# Interface chemistry of a minibinder against a RepL domain-containing protein

The target was a plasmid replication protein RepL domain-containing protein from Streptomycetaceae, possibly represented here by a single domain. Its binding site combined helices and loops, with both hydrophobic and charged side chains.

Target sequence: MLYSPQPKPYHFTGARHLNLSQELQSQLWRFRLTATARDVLDHLTVTHDEDGTVTVTQTALAAYFGCSQTKVQRALRQLARHHFVWKVRNGRYQLNPLYAYRFSSRKHAALLARLGETTLTTHRIVIPLPGSKDAR

Starting sequence of the 72-residue minibinder: DEEKYLVLWAFTFERGGEPRVLMAFGPFSERELREEGERVKRRVLSLSDEEYEEFAREYREESLRRLREAVR

In silico complex, binder last:
Amino acid sequence: MLYSPQPKPYHFTGARHLNLSQELQSQLWRFRLTATARDVLDHLTVTHDEDGTVTVTQTALAAYFGCSQTKVQRALRQLARHHFVWKVRNGRYQLNPLYAYRFSSRKHAALLARLGETTLTTHRIVIPLPGSKDAR
Amino acid sequence: DEEKYLVLWAFTFERGGEPRVLMAFGPFSERELREEGERVKRRVLSLSDEEYEEFAREYREESLRRLREAVR
Repeated sequence: MLYSPQPKPYHFTGARHLNLSQELQSQLWRFRLTATARDVLDHLTVTHDEDGTVTVTQTALAAYFGCSQTKVQRALRQLARHHFVWKVRNGRYQLNPLYAYRFSSRKHAALLARLGETTLTTHRIVIPLPGSKDAR
Repeated sequence: DEEKYLVLWAFTFERGGEPRVLMAFGPFSERELREEGERVKRRVLSLSDEEYEEFAREYREESLRRLREAVR
């Protein structure tokens, strides 16, 4: 009779982020991410650990998406150019917590504080504006 | 005279001994980000929990309005 509840951490946690992320999502087209880059970004958004990182090889991502490793490599390079992600070391990537974080607000704030203002400024996400280079 | 960027940012601070974050969008220079962080911290430190939640909601809405205006 009793339903055994499954944890829904990213669905419940994502509800508050979904409101802010929805407005940011409406601007993501400005980055002109490839389909693979969007797939990789979405995957990292739902799989990162409490440090905001994912330990995964490019070969494993390619197998997961059913595409070539070259497509995954290009996708990660595109995401890194826009600071959605950066490499911590081979096989470990930091999802920018300014973009997304799937755990509690307290853990989110602690991660941002630990990374520090210098790191976050170096990896700030700038929204491209159409036809404007003075936005930079 | 200062270069501004349409950025996705976060202001971090402690409130009641707990870390808090307030996400922000907008055209900011580096100096403006620092100054806005100090203003937000001063504002939220005296607020009750209910007042803080209301302020945070309003701050998010203003940030989203700034984003929508900047990309129009």

In the starting complex, Leu6 and Leu8 of the binder's first strand formed backbone hydrogen bonds with target Ile127 and Ile125. The second strand reached target Arg106, Ala109 and Leu112, while the second helix lay against target Glu23, Gln27 and Arg30.

All structures and binding effects described here were predicted by computation, not measured in a laboratory. Each trial edited the working design, the best obtained up to that point, and was compared with it. Edits were carried forward only where stated.

## 1. E3A/E18D/E30P

E3A/E18D/E30P was predicted to leave the stability of the complex about the same. On the binder's second strand, the shorter Asp18 preserved the salt bridge to target Arg106. Pro30, in the first helix, gave up the glutamate's bridge to target Arg124, and loop position 3 had no lasting contact in either form. The lost bridge therefore seemed dispensable, unless another edit compensated.

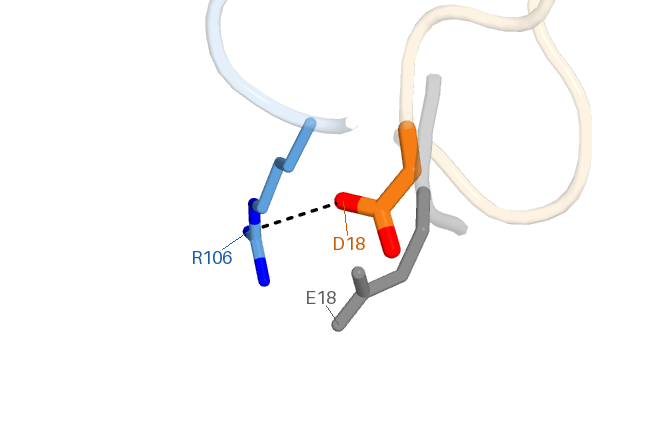
E18D beside target Arg106, with the old side chain in gray, the new one in orange and the target residue in blue. Only one of the repeated predictions is pictured each time, with dashes for its possible hydrogen bonds; the discussion ignores those that don't recur across predictions.

## 2. L6H/R20G/L67R

The predicted effect of L6H/R20G/L67R was negative. Binder Leu6 had rested against target Ile127 and Leu129, Leu67 in the second helix had met target Gln27, and Arg20 in the second strand had grazed target Ala109. The edited binder could not be placed reliably, so its contacts were unknown. Exchanging interface leucines for polar residues was a plausible cause, as was loosening a strand with glycine.

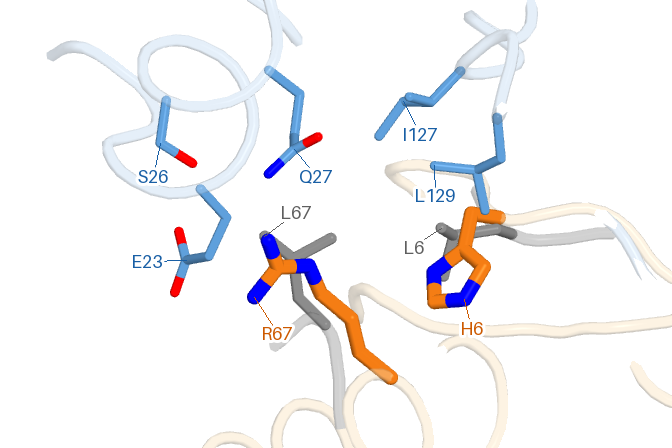
L6H and L67R with target Glu23, Ser26, Gln27, Ile127 and Leu129.

## 3. E3D

E3D had an essentially neutral predicted effect. Neither acidic side chain engaged the target consistently from this binder loop, which probably explained the tolerance. Packing between binder Leu8 and target Ile125 disappeared without evident cost.

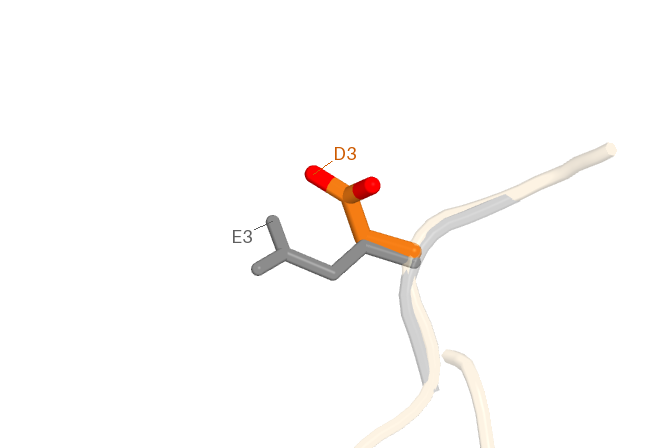
E3D, with the old binder laid onto the new pose and no target residue near enough to be drawn.

## 4. Y5E/K41R

Y5E/K41R was predicted to stabilize the complex greatly, and both edits entered the working design. On the first strand, Glu5 kept the tyrosine's packing against target Val126 and added a salt bridge to target Arg124. In the first helix, Arg41 formed a salt bridge with target Glu117, where lysine had made no persistent contact. Binder Phe25 and Arg60 also gained packing against target Leu20 and Arg16, respectively.

Better charge pairing was the likely explanation, with arginine's long reach and broad guanidinium group suiting a carboxylate partner. The share of each edit was not separated.

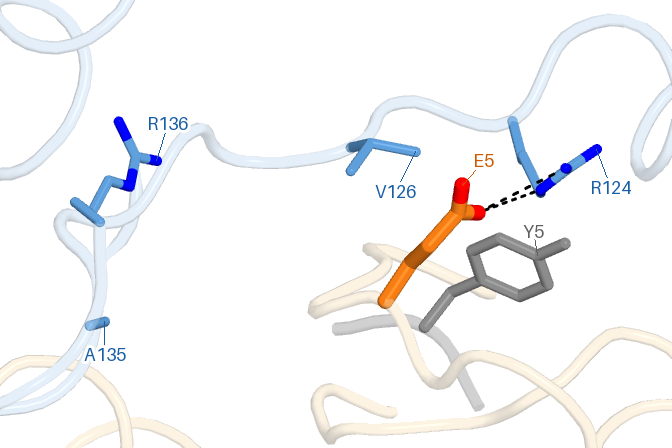
Y5E with target Arg124, Val126, Ala135 and Arg136.

## 5. L6F/A70S

Together, L6F/A70S were predicted to destabilize the complex. Binder Phe6 retained the leucine's backbone hydrogen bond to target Ile127 and its packing against Ile127 and Leu129. Position 70, in the second helix, only brushed target Leu129 before and after. These unchanged contacts did not explain the result.

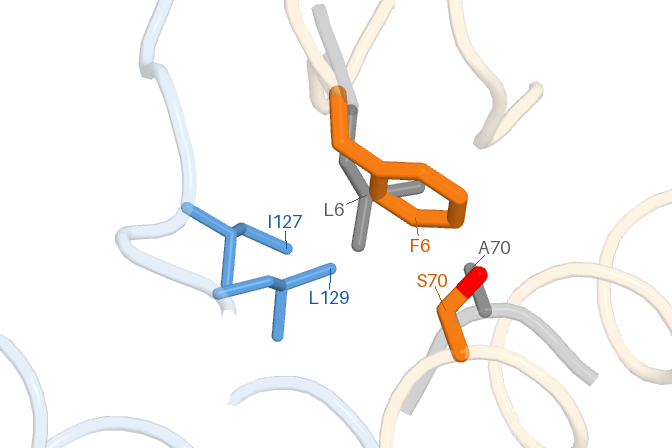
L6F and A70S near target Ile127 and Leu129.

## 6. T12V/R41L

For T12V/R41L, the predicted effect was negative. On the first strand, Val12 added target Ala113 to the threonine's contact with Leu112, but the uncharged Leu41 lost the salt bridge to target Glu117. Removing that charge pair may have outweighed any benefit of the extra packing.

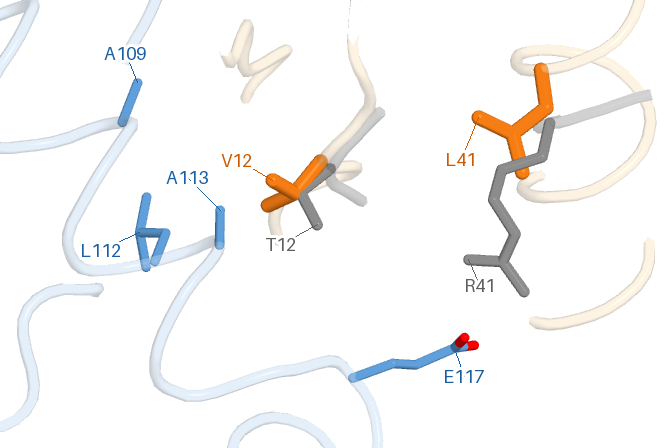
T12V and R41L with target Ala109, Leu112, Ala113 and Glu117.

## 7. T12P/M23F/L33I

T12P/M23F/L33I had a positive predicted effect and was carried forward. On the second strand, Met23 had lain against target Leu20, whereas Phe23 also reached His17, Leu98, His108 and Leu112. Binder Pro12 extended its position's contact from target Leu112 to Ala113 and Leu120. In the first helix, Ile33 skimmed target Glu117, Thr121 and Arg124, where leucine had made no regular contact.

The two rings probably filled this largely nonpolar surface more completely, although no edit was isolated. The gain came despite the loss of binder Glu30's bridge to target Arg124 and binder Arg60's contact with target Arg16.

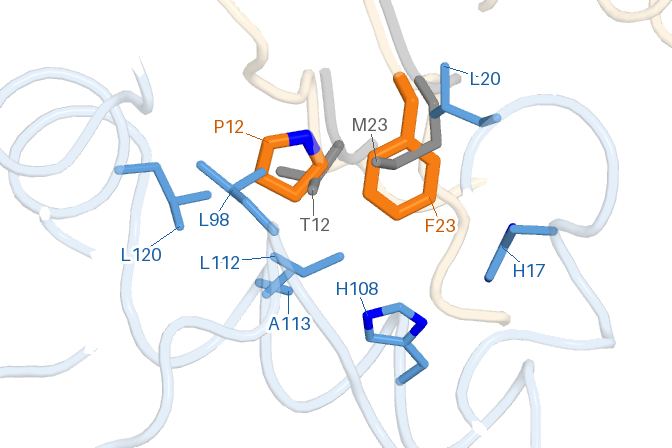
M23F and T12P among target His17, Leu20, Leu98, His108, Leu112, Ala113 and Leu120.

## 8. L64Y/R68H

L64Y/R68H was predicted to destabilize the complex. In the second helix, Leu64 had touched target Leu20 and Glu23, but Tyr64 kept only Glu23. Binder His68, shorter than arginine and usually uncharged, lost the salt bridge to the same glutamate. Either loss could have loosened this helix's attachment.

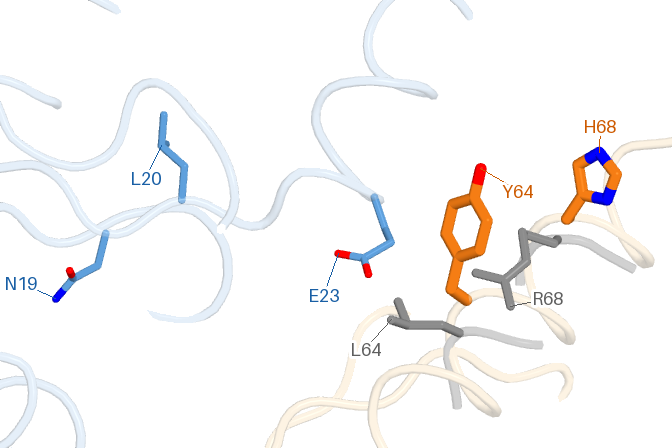
L64Y and R68H facing target Asn19, Leu20 and Glu23.

## 9. W9F

W9F was predicted to stabilize the complex and joined the working design. In the preceding model, Trp9 on the first strand had packed only against target Leu120, while Phe9 met Glu117, Leu120 and Thr121. Because the edit stood alone, the gain could be assigned to it. The smaller ring apparently sat better against this target helix than the bulky indole.

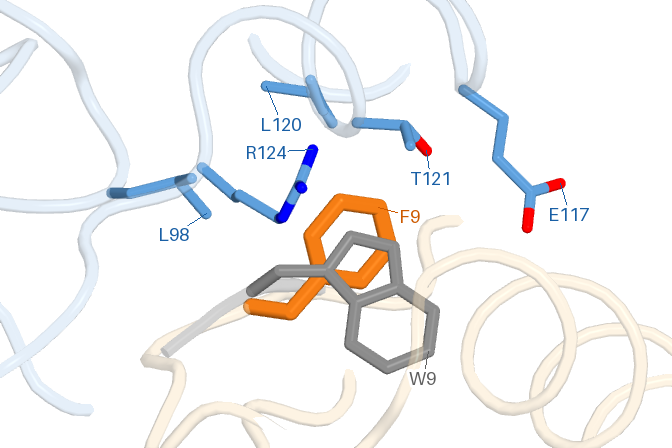
W9F with target Leu98, Glu117, Leu120, Thr121 and Arg124.

## 10. G37I/V71L

The predicted effect of G37I/V71L was strongly negative. In the first helix, Ile37 pressed against target Glu117, which glycine had scarcely reached, and binder Phe9 lost its contacts with target Glu117, Leu120 and Thr121. In the second helix, Leu71 kept target Gln27 but lost the valine's packing and backbone hydrogen bond with target Arg30. A new contact between binder Val7 and target Val126 evidently could not offset the disruption of both regions.

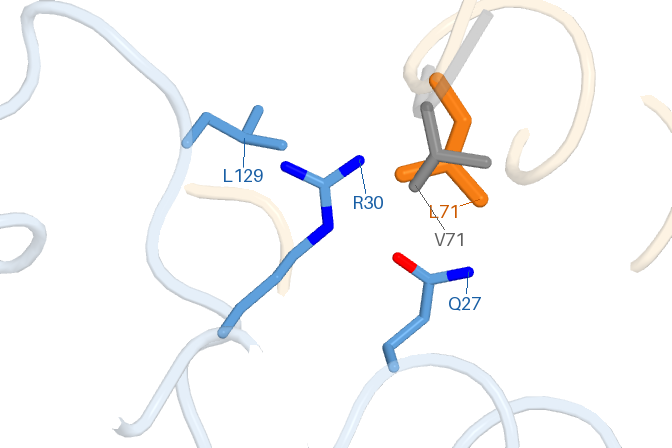
V71L beside target Gln27, Arg30 and Leu129.

## 11. E3P/G37I/V71L

E3P/G37I/V71L was predicted to destabilize the complex severely. Binder Ile37 again met target Glu117, Phe9 lost the same packing, and Leu71 let go of target Arg30. Loop residue Pro3 stayed out of the interface, while binder Pro12 picked up target Gly116. The repeated pattern implicated the edits shared with trial 10.

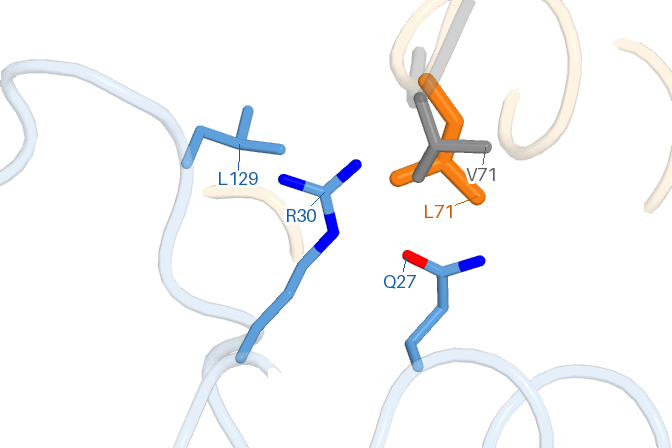
V71L with target Gln27, Arg30 and Leu129.

## 12. G37I

On its own, G37I had a negative predicted effect. Binder Ile37 lay against target Glu117, and Phe9 again lost target Glu117, Leu120 and Thr121. Binder Glu38 also came near the like-charged target Glu117, while Ile33 gained packing against target Arg124. Glycine, having no side chain, probably left room for the target helix to approach Phe9. The penalty was smaller than in the trials that included V71L.

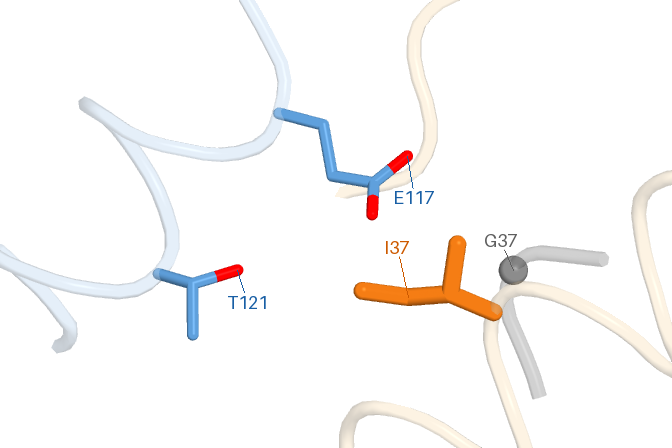
G37I next to target Glu117 and Thr121.

## 13. P19G

P19G was predicted to destabilize the complex. On the second strand, Pro19 had covered target Ala109 and Ala110, whereas Gly19 made only a glancing contact with Ala109. The proline ring likely supplied both a nonpolar surface for these small residues and backbone rigidity, and glycine offered neither.

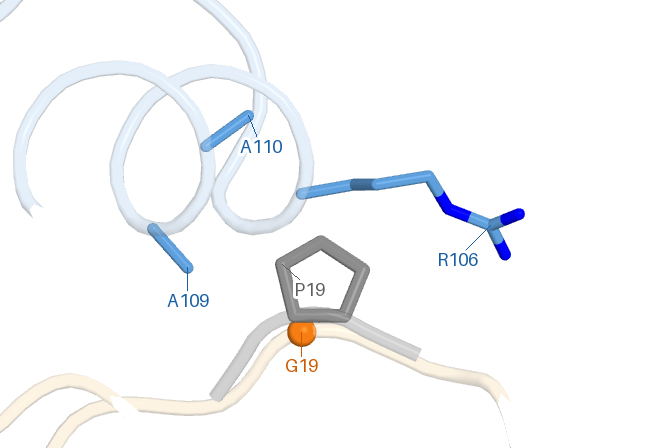
P19G with target Arg106, Ala109 and Ala110.

## 14. P12V/P19V

P12V/P19V produced a negative predicted effect. Binder Val12 kept target Leu112 and Ala113 but lost Leu120, and binder Val19 kept target Ala109 while exchanging Ala110 for Ala113. Binder Phe9 also lost its packing. Since valine is itself nonpolar, the prolines may have contributed shape or backbone geometry that hydrophobicity could not replace.

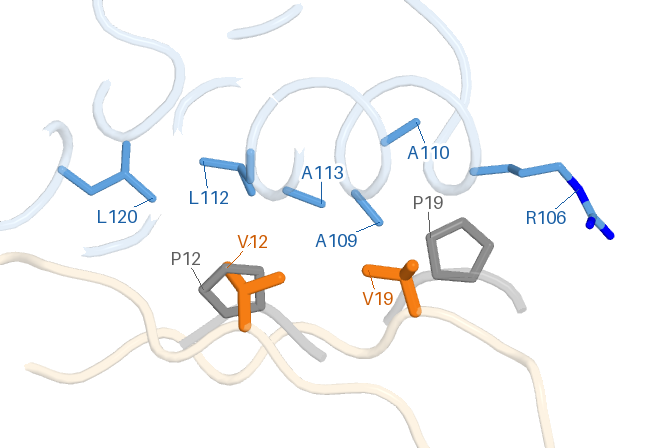
P12V and P19V along target Arg106, Ala109, Ala110, Leu112, Ala113 and Leu120.

## 15. E2G/G37I/L45A

The combination E2G/G37I/L45A was predicted to destabilize the complex. Binder positions 2, in a loop, and 45, in the first helix, had no sustained target contact before or after. Ile37 once more met target Glu117 as Phe9 lost its contacts. The resemblance to trial 12 suggested that G37I was enough to account for the outcome.

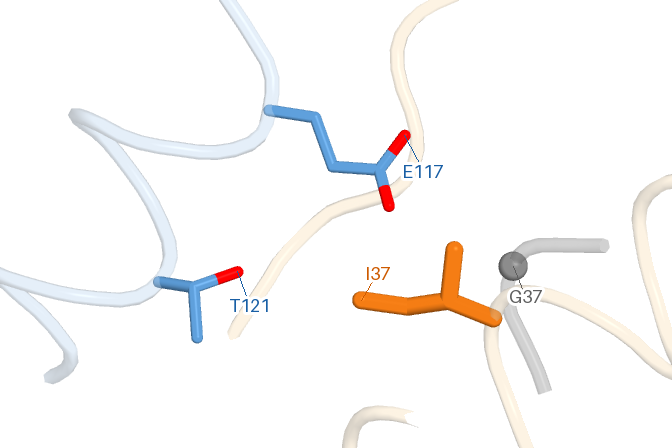
G37I with target Glu117 and Thr121.

## 16. P19V/V21Y/V71A

With P19V/V21Y/V71A, the predicted effect was strongly negative. No dependable bound arrangement emerged, leaving only the old contacts to interpret. On the second strand, Pro19 had met target Ala109 and Ala110, and Val21 target Ala109 and Leu112. Binder Val71 had engaged target Gln27 and Arg30. Tyrosine may have been too large for position 21, but the other edits could also have contributed.

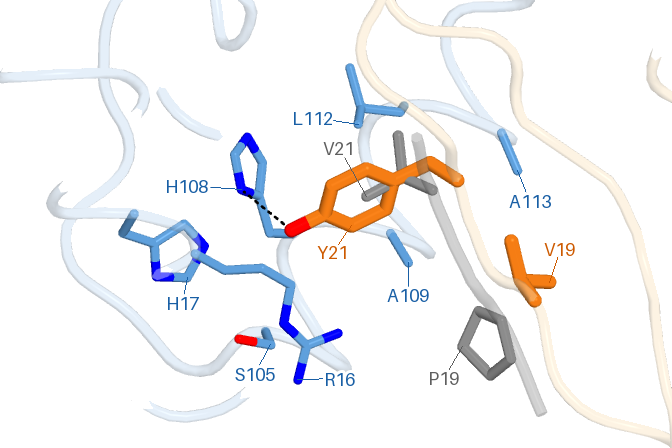
V21Y and P19V with target Arg16, His17, Ser105, His108, Ala109, Leu112 and Ala113.

## 17. R20K/V71L

R20K/V71L left predicted stability about unchanged. Binder Lys20 preserved the arginine's charge and marginal contact with target Ala109. Leu71 kept target Gln27 and again lost Arg30. That loss thus appeared tolerable here, although V71L had deepened the penalty of G37I, suggesting that its cost depended on the rest of the interface.

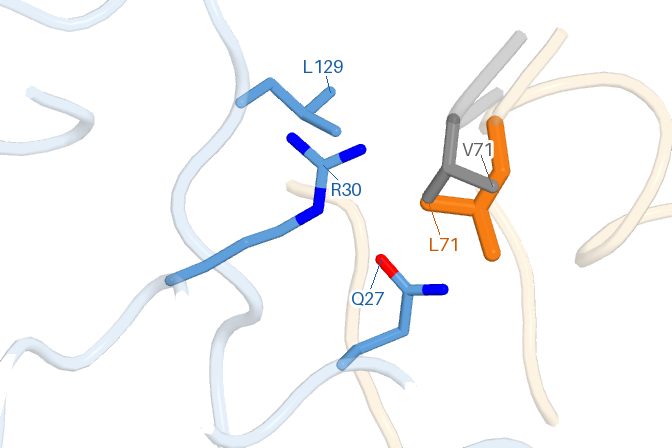
V71L near target Gln27, Arg30 and Leu129.

## 18. I33Q/A70L

I33Q/A70L was predicted to destabilize the complex greatly. Binder Gln33 kept faint contacts with target Thr121 and Arg124 but not Glu117, and Leu70, like alanine, only grazed target Leu129. Elsewhere, binder Val7 gained target Val126, while Phe9 lost target Glu117, Leu120 and Thr121. A polar residue at position 33 may have disturbed the packing around Phe9, though the edited residues' own contacts explained little.

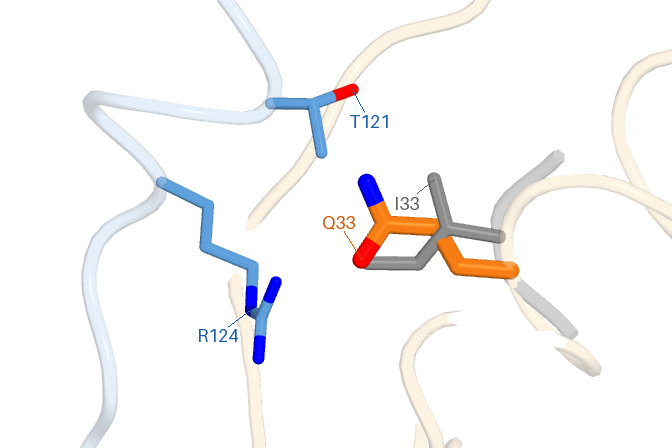
I33Q beside target Thr121 and Arg124.

## The resulting design and the target's preferences

The best design overall came from trial 9. It carried Y5E/W9F/T12P/M23F/L33I/K41R and was predicted to form a far more stable complex than the starting binder, with a confidently modelled interface.

Final sequence: DEEKELVLFAFPFERGGEPRVLFAFGPFSEREIREEGERVRRRVLSLSDEEYEEFAREYREESLRRLREAVR

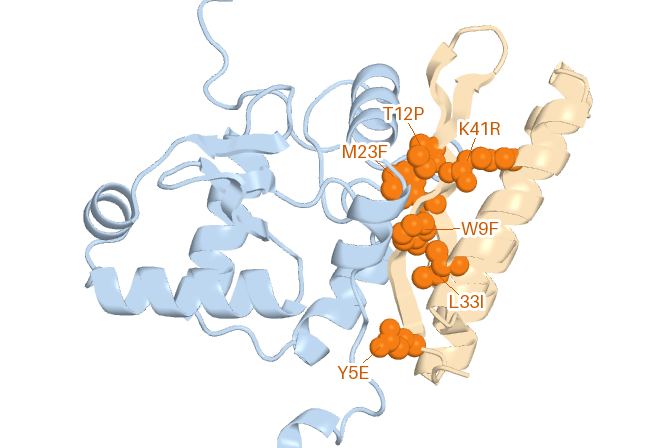
The whole final complex, with the target in pale blue, the binder in pale orange and side chains that differ from the start as orange spheres.

The predictions favored a binder whose Leu6 and Leu8 paired through the backbone with target Ile127 and Ile125, alongside closely fitted nonpolar side chains. These were phenylalanine rather than tryptophan at position 9 against target Leu120 and Thr121, an aromatic ring at 23 against target Leu98 and His108, and compact Pro12, Pro19 and Val21 along the target helix bearing Ala109 and Leu112. Complementary charges completed the interface: acidic binder residues at 5 and 18 for target Arg124 and Arg106, and arginines at 41 and 68 for target Glu117 and Glu23.

The predictions disfavored isoleucine in place of binder Gly37 and glycine in place of Pro19. With less certainty about the individual edits, they also disfavored combinations that removed Arg41 or Arg68, replaced Leu6, enlarged Val21 or made position 33 polar. Added contact was not sufficient in itself, since every variant that cost binder Phe9 its packing was predicted to form a less stable complex.